# Designing a minibinder against an AbiEii/AbiGii family protein

Our target was a nucleotidyl transferase of the AbiEii/AbiGii toxin family, from Actinomycetes.

Target sequence: MARTRTPRQALGEHFAEKLHALTRDYGDWPNTRVKDLVDLVLLIENGLAPDGELVDVCRHVFTVRATHALPEEIPDLPPRWDIDYPTQAQGLTNVPADLSSALGFVRDFWQRTIACDHGGRERH

Starting minibinder: HLKLILEAYEKFKKFPNPEDGLKEVYKIFKENNDPEEYREMKEEMKKEVKKMGVSEEERRKLENFVDYVFDQLEYLLEEEEEEALLSASQ

Co-folded model of the target and the binder:
Amino acid sequence: MARTRTPRQALGEHFAEKLHALTRDYGDWPNTRVKDLVDLVLLIENGLAPDGELVDVCRHVFTVRATHALPEEIPDLPPRWDIDYPTQAQGLTNVPADLSSALGFVRDFWQRTIACDHGGRERH
Amino acid sequence: HLKLILEAYEKFKKFPNPEDGLKEVYKIFKENNDPEEYREMKEEMKKEVKKMGVSEEERRKLENFVDYVFDQLEYLLEEEEEEALLSASQ
């Protein structure tokens, strides 16, 4: 039988999927998921908490998809996104208008989130 | 199914930008509304690509293309579900 996810679990899963898509390298094919950066900003603004449960959800999604490792730092994005991002952010009141601000906002959230990872920081 | 992906790959290379290529590939596959089927098709096609008698470089390009296409289709379905949920909340 299908299981009903809580709204909080759905937000965490959406964040994890968007983060995975944002950081995916397709080799010769350009990552064009500029809207995923916008969506990450909106998910954070919609109340997603930077906590260990989110790290666990992200680790699960990245493990299932098995294409690349969960990043400790969100990498630089393609330079042409400086042009593409403002178009996707146009008309959105609470979304930064420029790429650097949006990426910085998401990077700060992610740094705070991974700092909550109990399993990763206490290694001996 | 491999033949279909190879034809899409050759068409995709001819487009001046990736968005136009993706539109043509989406026409082939958008009738499928089940993300699990996309994931299954992706893995099956990657297995077939690994068996091809081509250079390692060409194999890697085809695997990345398969991942790219099916990931975009799956993301499209997730966006449609998200939009439907937001509309229903009104």

Every structure and binding outcome here was estimated by computation, and none was measured.

## Design 1

We began with methionine in place of the binder's Asn64, on helix 4. The model put binding about level with the baseline, our best design so far, which was still the starting sequence. That sequence had no reliable placement on the target. Met64 lay against target Tyr26 and Trp29, but brought no clear gain and was not kept.

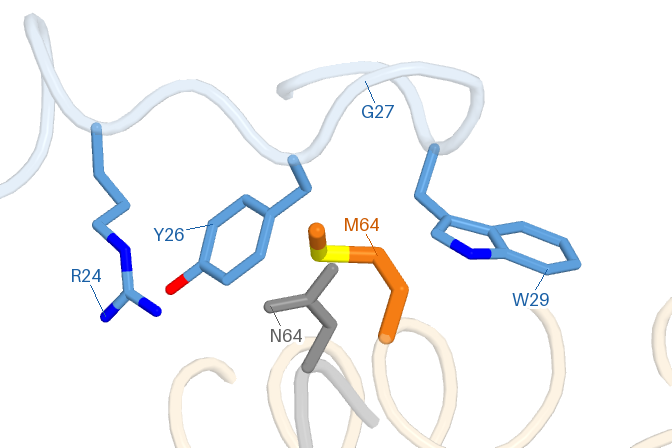
Methionine (orange) in place of Asn64 (gray), with target Arg24, Tyr26, Gly27 and Trp29 (blue). Dashes in these pictures mark polar contacts in a single prediction; the text follows the consensus of the predictions, so the two can differ.

## Design 2

What proline in place of Lys61 and phenylalanine in place of Tyr75 produced was essentially unaltered predicted binding. With these helix 4 substitutions the binder still had no dependable position, leaving no contacts to interpret.

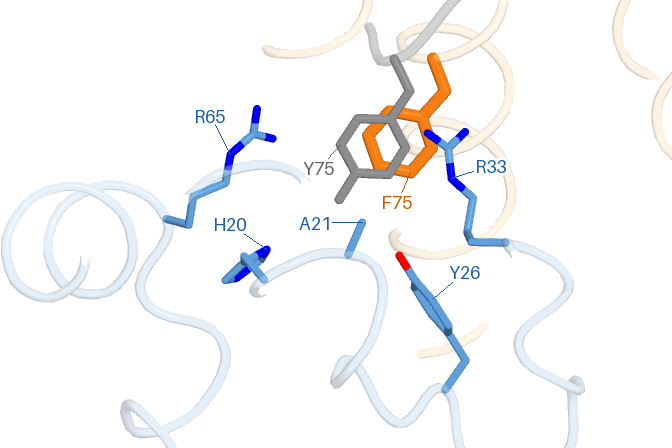
Phenylalanine in place of Tyr75, with target His20, Ala21, Tyr26, Arg33 and Arg65.

## Design 3

In the variant with phenylalanine in place of Tyr9 and arginine in place of Lys61, the computed interaction stayed about the same. Phe9, on helix 1, touched target Trp29. Arg61 met that tryptophan through packing and a backbone hydrogen bond, and formed a salt bridge with target Asp28. Plausible contacts were not enough to displace the baseline.

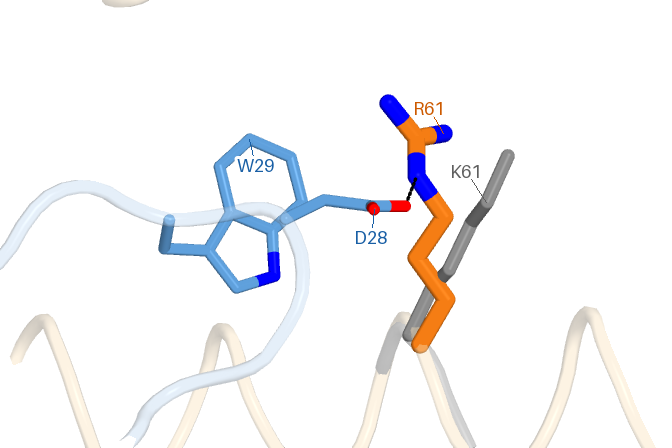
Arginine in place of Lys61, with target Asp28 and Trp29.

## Design 4

When arginine was introduced in place of Glu82, on helix 4, predicted binding was left essentially unchanged. The model could place neither version with confidence, so we stayed with the starting sequence.

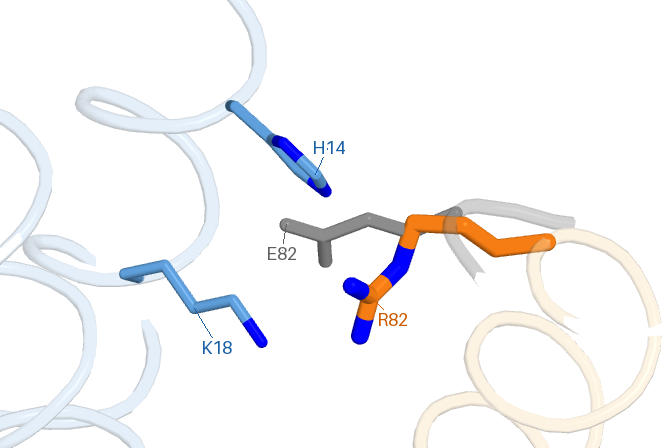
Arginine in place of Glu82, with target His14 and Lys18.

## Design 5

Incorporating phenylalanine in place of Tyr68 and glutamate in place of Asp71 boosted predicted affinity. Helix 4 now had a defined seat. Phe68 rested against target Tyr26, Trp29 and Thr32, while Glu71 formed a salt bridge with target Arg24 and both packed against and hydrogen-bonded to Tyr26.

A less polar ring may suit this aromatic patch, and a longer acid may reach its partners more easily, but we could not divide the credit. Both entered the baseline.

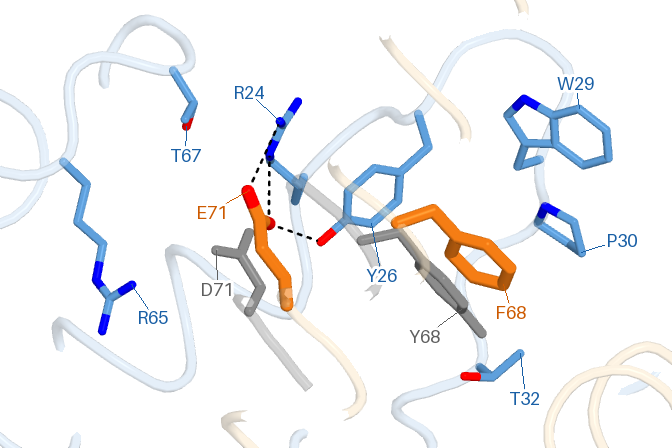
Phenylalanine in place of Tyr68 and glutamate in place of Asp71, with target residues including Arg24, Tyr26, Trp29 and Thr32.

## Design 6

Against the target, the form with glutamate in place of Asp67 and leucine in place of Phe68 was predicted to perform far worse than the baseline. Asp67 had paired with target Arg24 and leaned on Tyr26, beside the patch covered by binder Phe68. Now the binder lost its defined seat altogether. Leucine may be a poor stand-in for a flat ring, though the longer acid could share the blame.

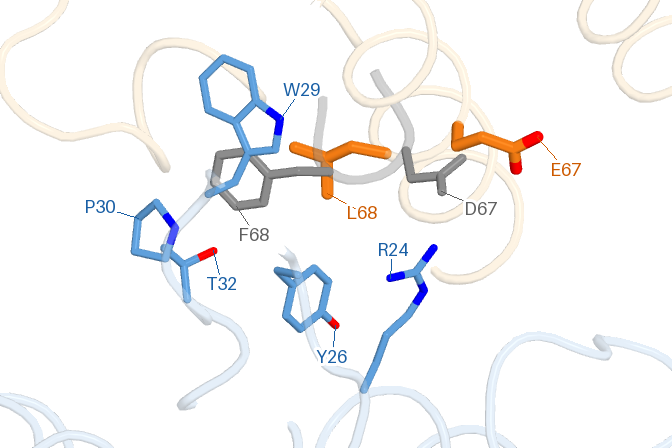
Leucine in place of Phe68 and glutamate in place of Asp67, with target Arg24, Tyr26, Trp29, Pro30 and Thr32.

## Design 7

The model said that serine in place of Phe65 greatly weakened the interface. This helix 4 ring had rested on target Trp29, and with small, polar serine, no reliable placement remained. Since the substitution came alone, it suggested that hydrophobic bulk here helped anchor the binder.

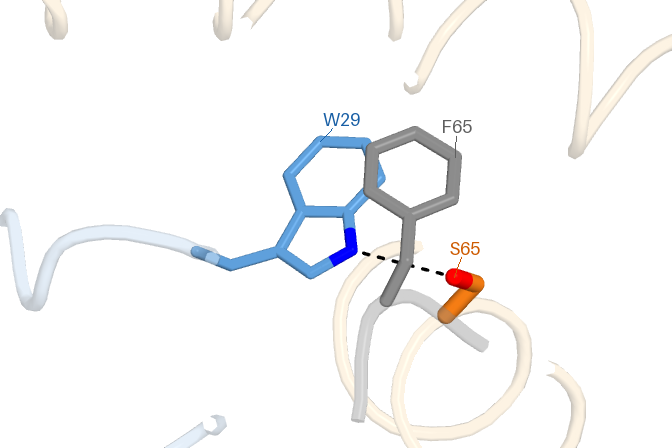
Serine in place of Phe65, with target Trp29.

## Design 8

What asparagine in place of Gln72 and aspartate in place of Leu85 produced was much tighter predicted binding. Gln72 had hydrogen-bonded to target Tyr26, whereas Asn72 only grazed Tyr26, Thr32 and Arg33. Farther along helix 4, Leu85 had lacked a consistent partner, but Asp85 formed a salt bridge with target Arg5.

Binder Phe68 also gained packing against target Pro30, although binder Arg39 came near the similarly charged target Arg65. The new bridge, a better seating or both may explain the gain. This became the baseline.

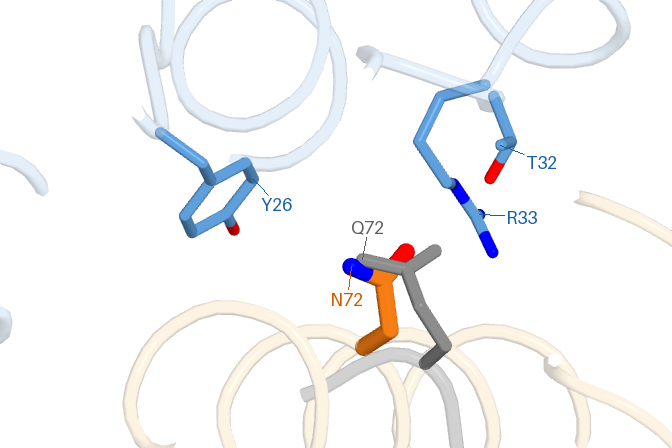
Asparagine in place of Gln72, with target Tyr26, Thr32 and Arg33.

## Design 9

In the variant of this baseline with arginine in place of Glu82, the modelled interaction was weakened. Glu82 had touched target His14 and paired with Lys18, despite lying near the target's Asp39. Arginine kept the His14 contact and added a hydrogen bond there, but set a positive charge beside Lys18. Binder Glu79 took over that lysine, and binder Asp85 lost target Arg5.

The charge reversal had probably been harmless in design 4 because there was no settled interface to disturb.

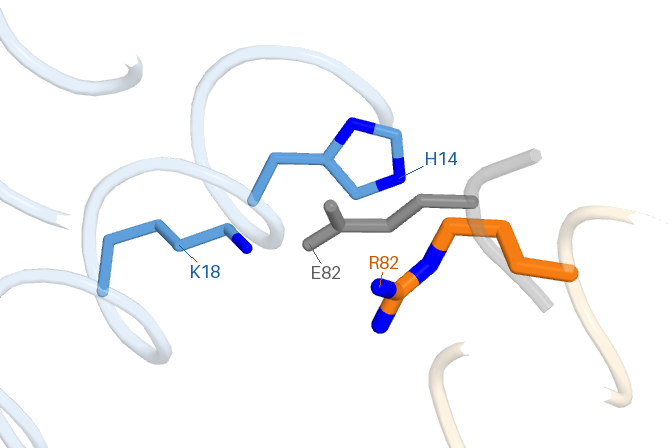
Arginine in place of Glu82, with target His14 and Lys18.

## Design 10

When glutamate in place of Asp67 and leucine in place of Tyr75 were introduced, predicted binding fell sharply. Glu67 kept the bridge to target Arg24 but lost the packing against Tyr26. Tyr75 had hydrogen-bonded to target His20 and nestled against His20, Ala21, Arg33 and Arg65; leucine reached only Arg33. Binder Glu19 and Asn64 also came off target Thr32 and Tyr26, respectively. Either substitution could have loosened the fit.

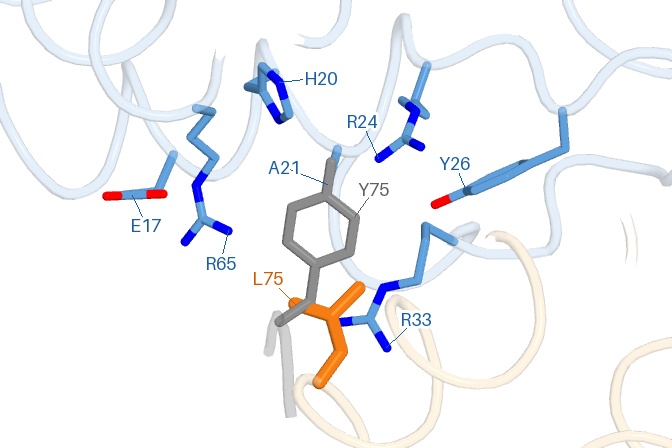
Leucine in place of Tyr75, with target residues including His20, Ala21, Arg33 and Arg65.

## Design 11

Incorporating glutamine in place of both Glu74 and Glu82 reduced expected affinity. Position 74 lost its salt bridge to target Arg65, which paired with binder Glu78 instead. Gln82 hydrogen-bonded to target His14 and Glu17 but gave up the bridge to Lys18. Glutamine is about the size of glutamate, so charge seemed to matter at one or both sites.

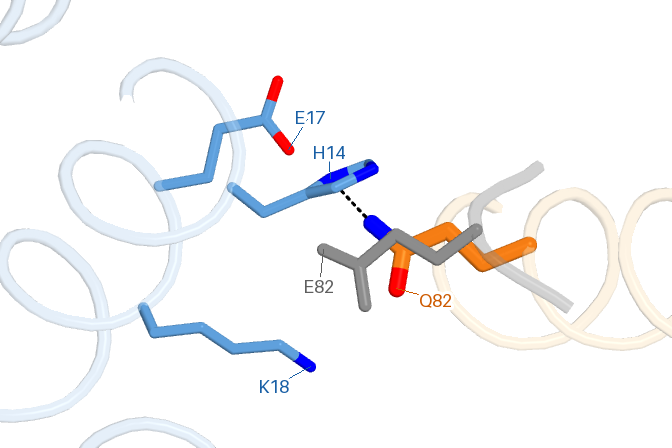
Glutamine in place of Glu82, with target His14, Glu17 and Lys18.

## Design 12

Against the target, the form with glutamate in place of Lys42 and lysine in place of Glu82 fared far worse than the baseline in the prediction. Lys42, on helix 3, had only brushed target Thr67, and neither new residue found a lasting contact. The binder shifted, losing its bridges to target Lys18 and Arg65 and its hydrogen bond to His20. Repulsion from Lys18 was a plausible cause, although the substitutions were not separated.

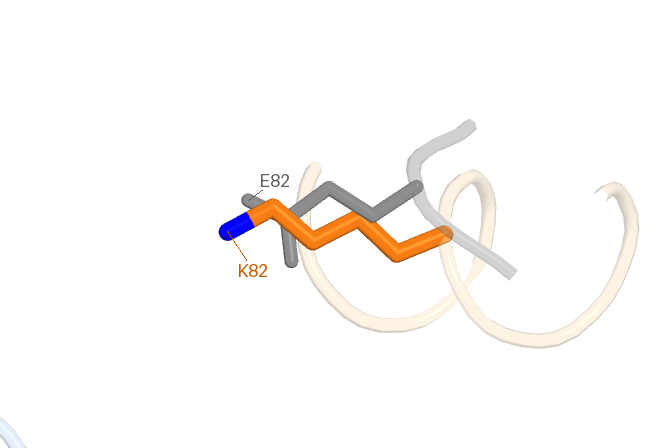
Lysine in place of Glu82, with the old binder laid onto the new pose and no target residue near enough to draw.

## Design 13

According to the model, asparagine in place of Tyr75 weakened the interface severely. Like leucine earlier, it held only target Arg33, and the bridge from binder Asp85 to target Arg5 disappeared too. This lone substitution suggested that the site needed tyrosine's reach, with a broad ring for packing and a hydroxyl for hydrogen bonding.

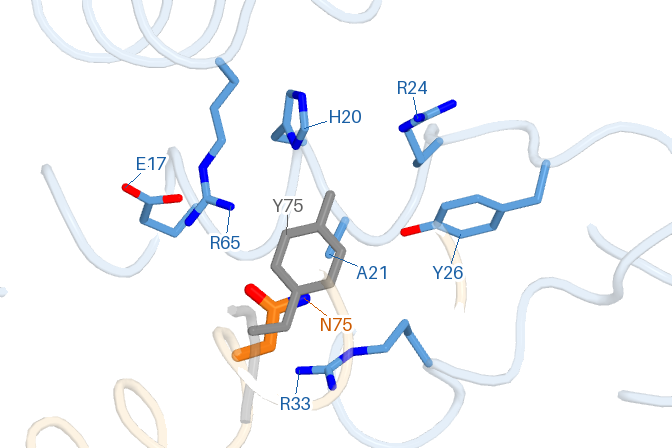
Asparagine in place of Tyr75, with target residues including His20, Ala21, Arg33 and Arg65.

## Design 14

What aspartate in place of Glu79 produced was tighter computed binding. On helix 4, glutamate had bridged to target Arg33 alone, while aspartate engaged both Arg33 and Lys35. The shorter side chain apparently positioned its charge well enough to outweigh the nearby target Asp36. We carried it forward into the baseline.

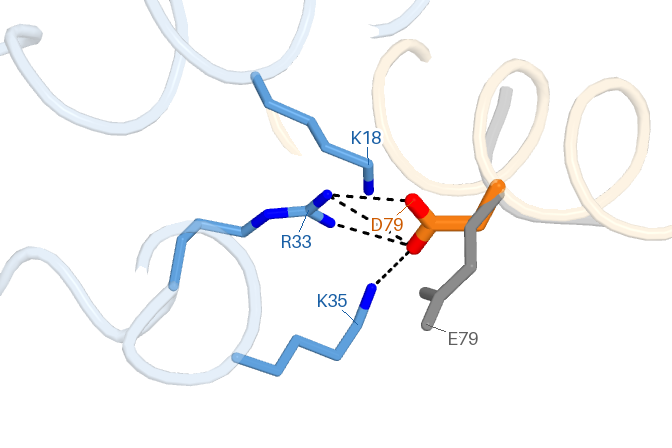
Aspartate in place of Glu79, with target Lys18, Arg33 and Lys35.

## Design 15

In the variant with valine in place of Phe12, on helix 1, the predicted interaction was much weaker. Valine touched target Trp29, as phenylalanine had. However, binder Lys61 lost its packing and backbone hydrogen bond with that tryptophan, and binder Pro18 left target Thr32. A new bridge from binder Glu82 to target Lys35 did not compensate. The larger ring may have supported the contacts around it.

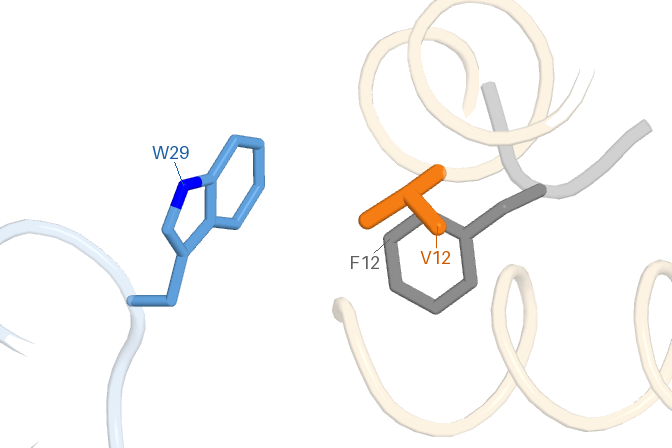
Valine in place of Phe12, with target Trp29.

## Design 16

When methionine in place of Phe65 and aspartate in place of Glu81 were introduced, modelled binding was weakened. Met65 still met target Trp29, but binder Lys61 and Phe68 lost their packing against target Trp29 and Pro30, respectively. Position 81 gave up only a faint contact with target Arg5, so the missing ring was the likelier cause, though unproven.

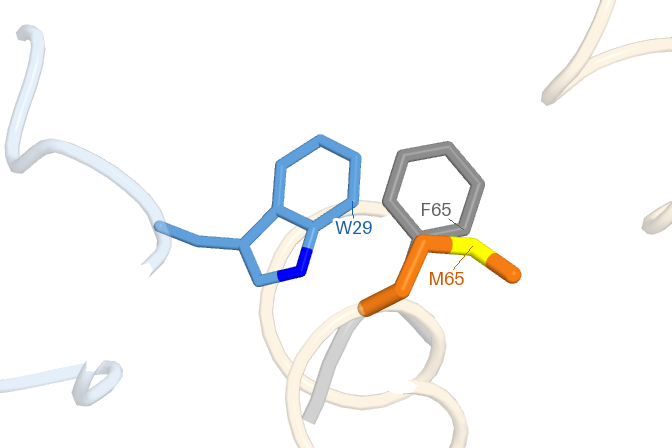
Methionine in place of Phe65, with target Trp29.

## Design 17

Against the target, the form with tyrosine in place of Phe68 and aspartate in place of Glu71 was predicted to perform far worse than the baseline. Tyr68 kept the ring's packing and even hydrogen-bonded to the backbone of target Pro30. Asp71 retained target Arg24 but lost Tyr26 and Thr67, while binder Asp67 lost both Arg24 and Tyr26. The contacts pointed toward the shortened acid, but as in design 5, the two positions changed together.

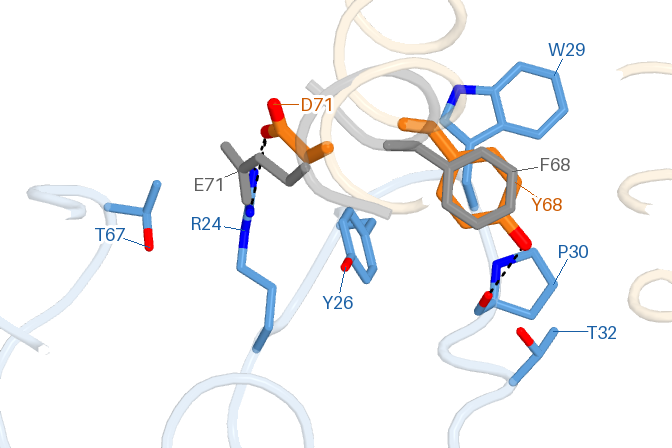
Tyrosine in place of Phe68 and aspartate in place of Glu71, with target residues including Arg24, Tyr26, Pro30 and Thr67.

## What the target asked of a binder

The best overall was design 14, with a confidently modelled interface and far better predicted binding than the start. It carried five substitutions, all on helix 4: Phe68, Glu71, Asn72, Asp79 and Asp85.

Its sequence: HLKLILEAYEKFKKFPNPEDGLKEVYKIFKENNDPEEYREMKEEMKKEVKKMGVSEEERRKLENFVDFVFENLEYLLEDEEEEADLSASQ

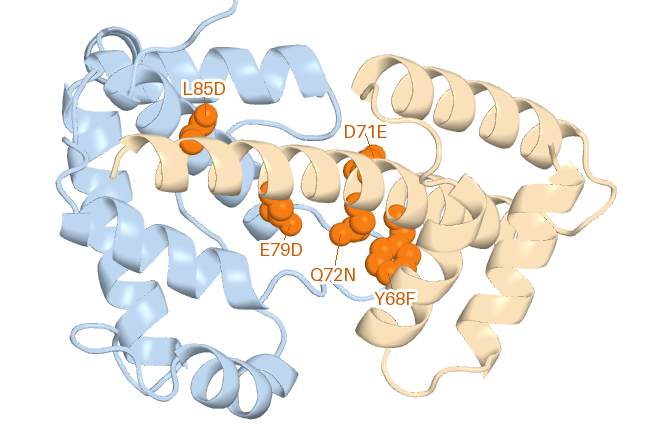
The whole final complex, with the target pale blue, the binder pale orange and side chains that differ from the start as orange spheres.

So what did the predictions favor? First, they favored aromatic rings around target Trp29, from binder Phe12, Phe65 and Phe68, with Tyr9 and Lys61 alongside. They also favored keeping binder Tyr75 against target His20, Ala21, Arg33 and Arg65.

Second, they favored acids along helix 4 facing the target's basic residues: Asp67 and Glu71 for target Arg24, Glu74 for Arg65, Asp79 for Arg33 and Lys35, Glu82 for Lys18, and Asp85 for Arg5. Length seemed to matter site by site, with the shorter acid preferred at 79 and the longer, in company with Phe68, at 71.

What they argued against was giving up the rings at binder positions 12, 65 and 75, or putting a positive charge at 82. Less certainly, because these came in pairs, they discouraged lengthening Asp67, replacing Phe68 and neutralizing Glu74 and Glu82.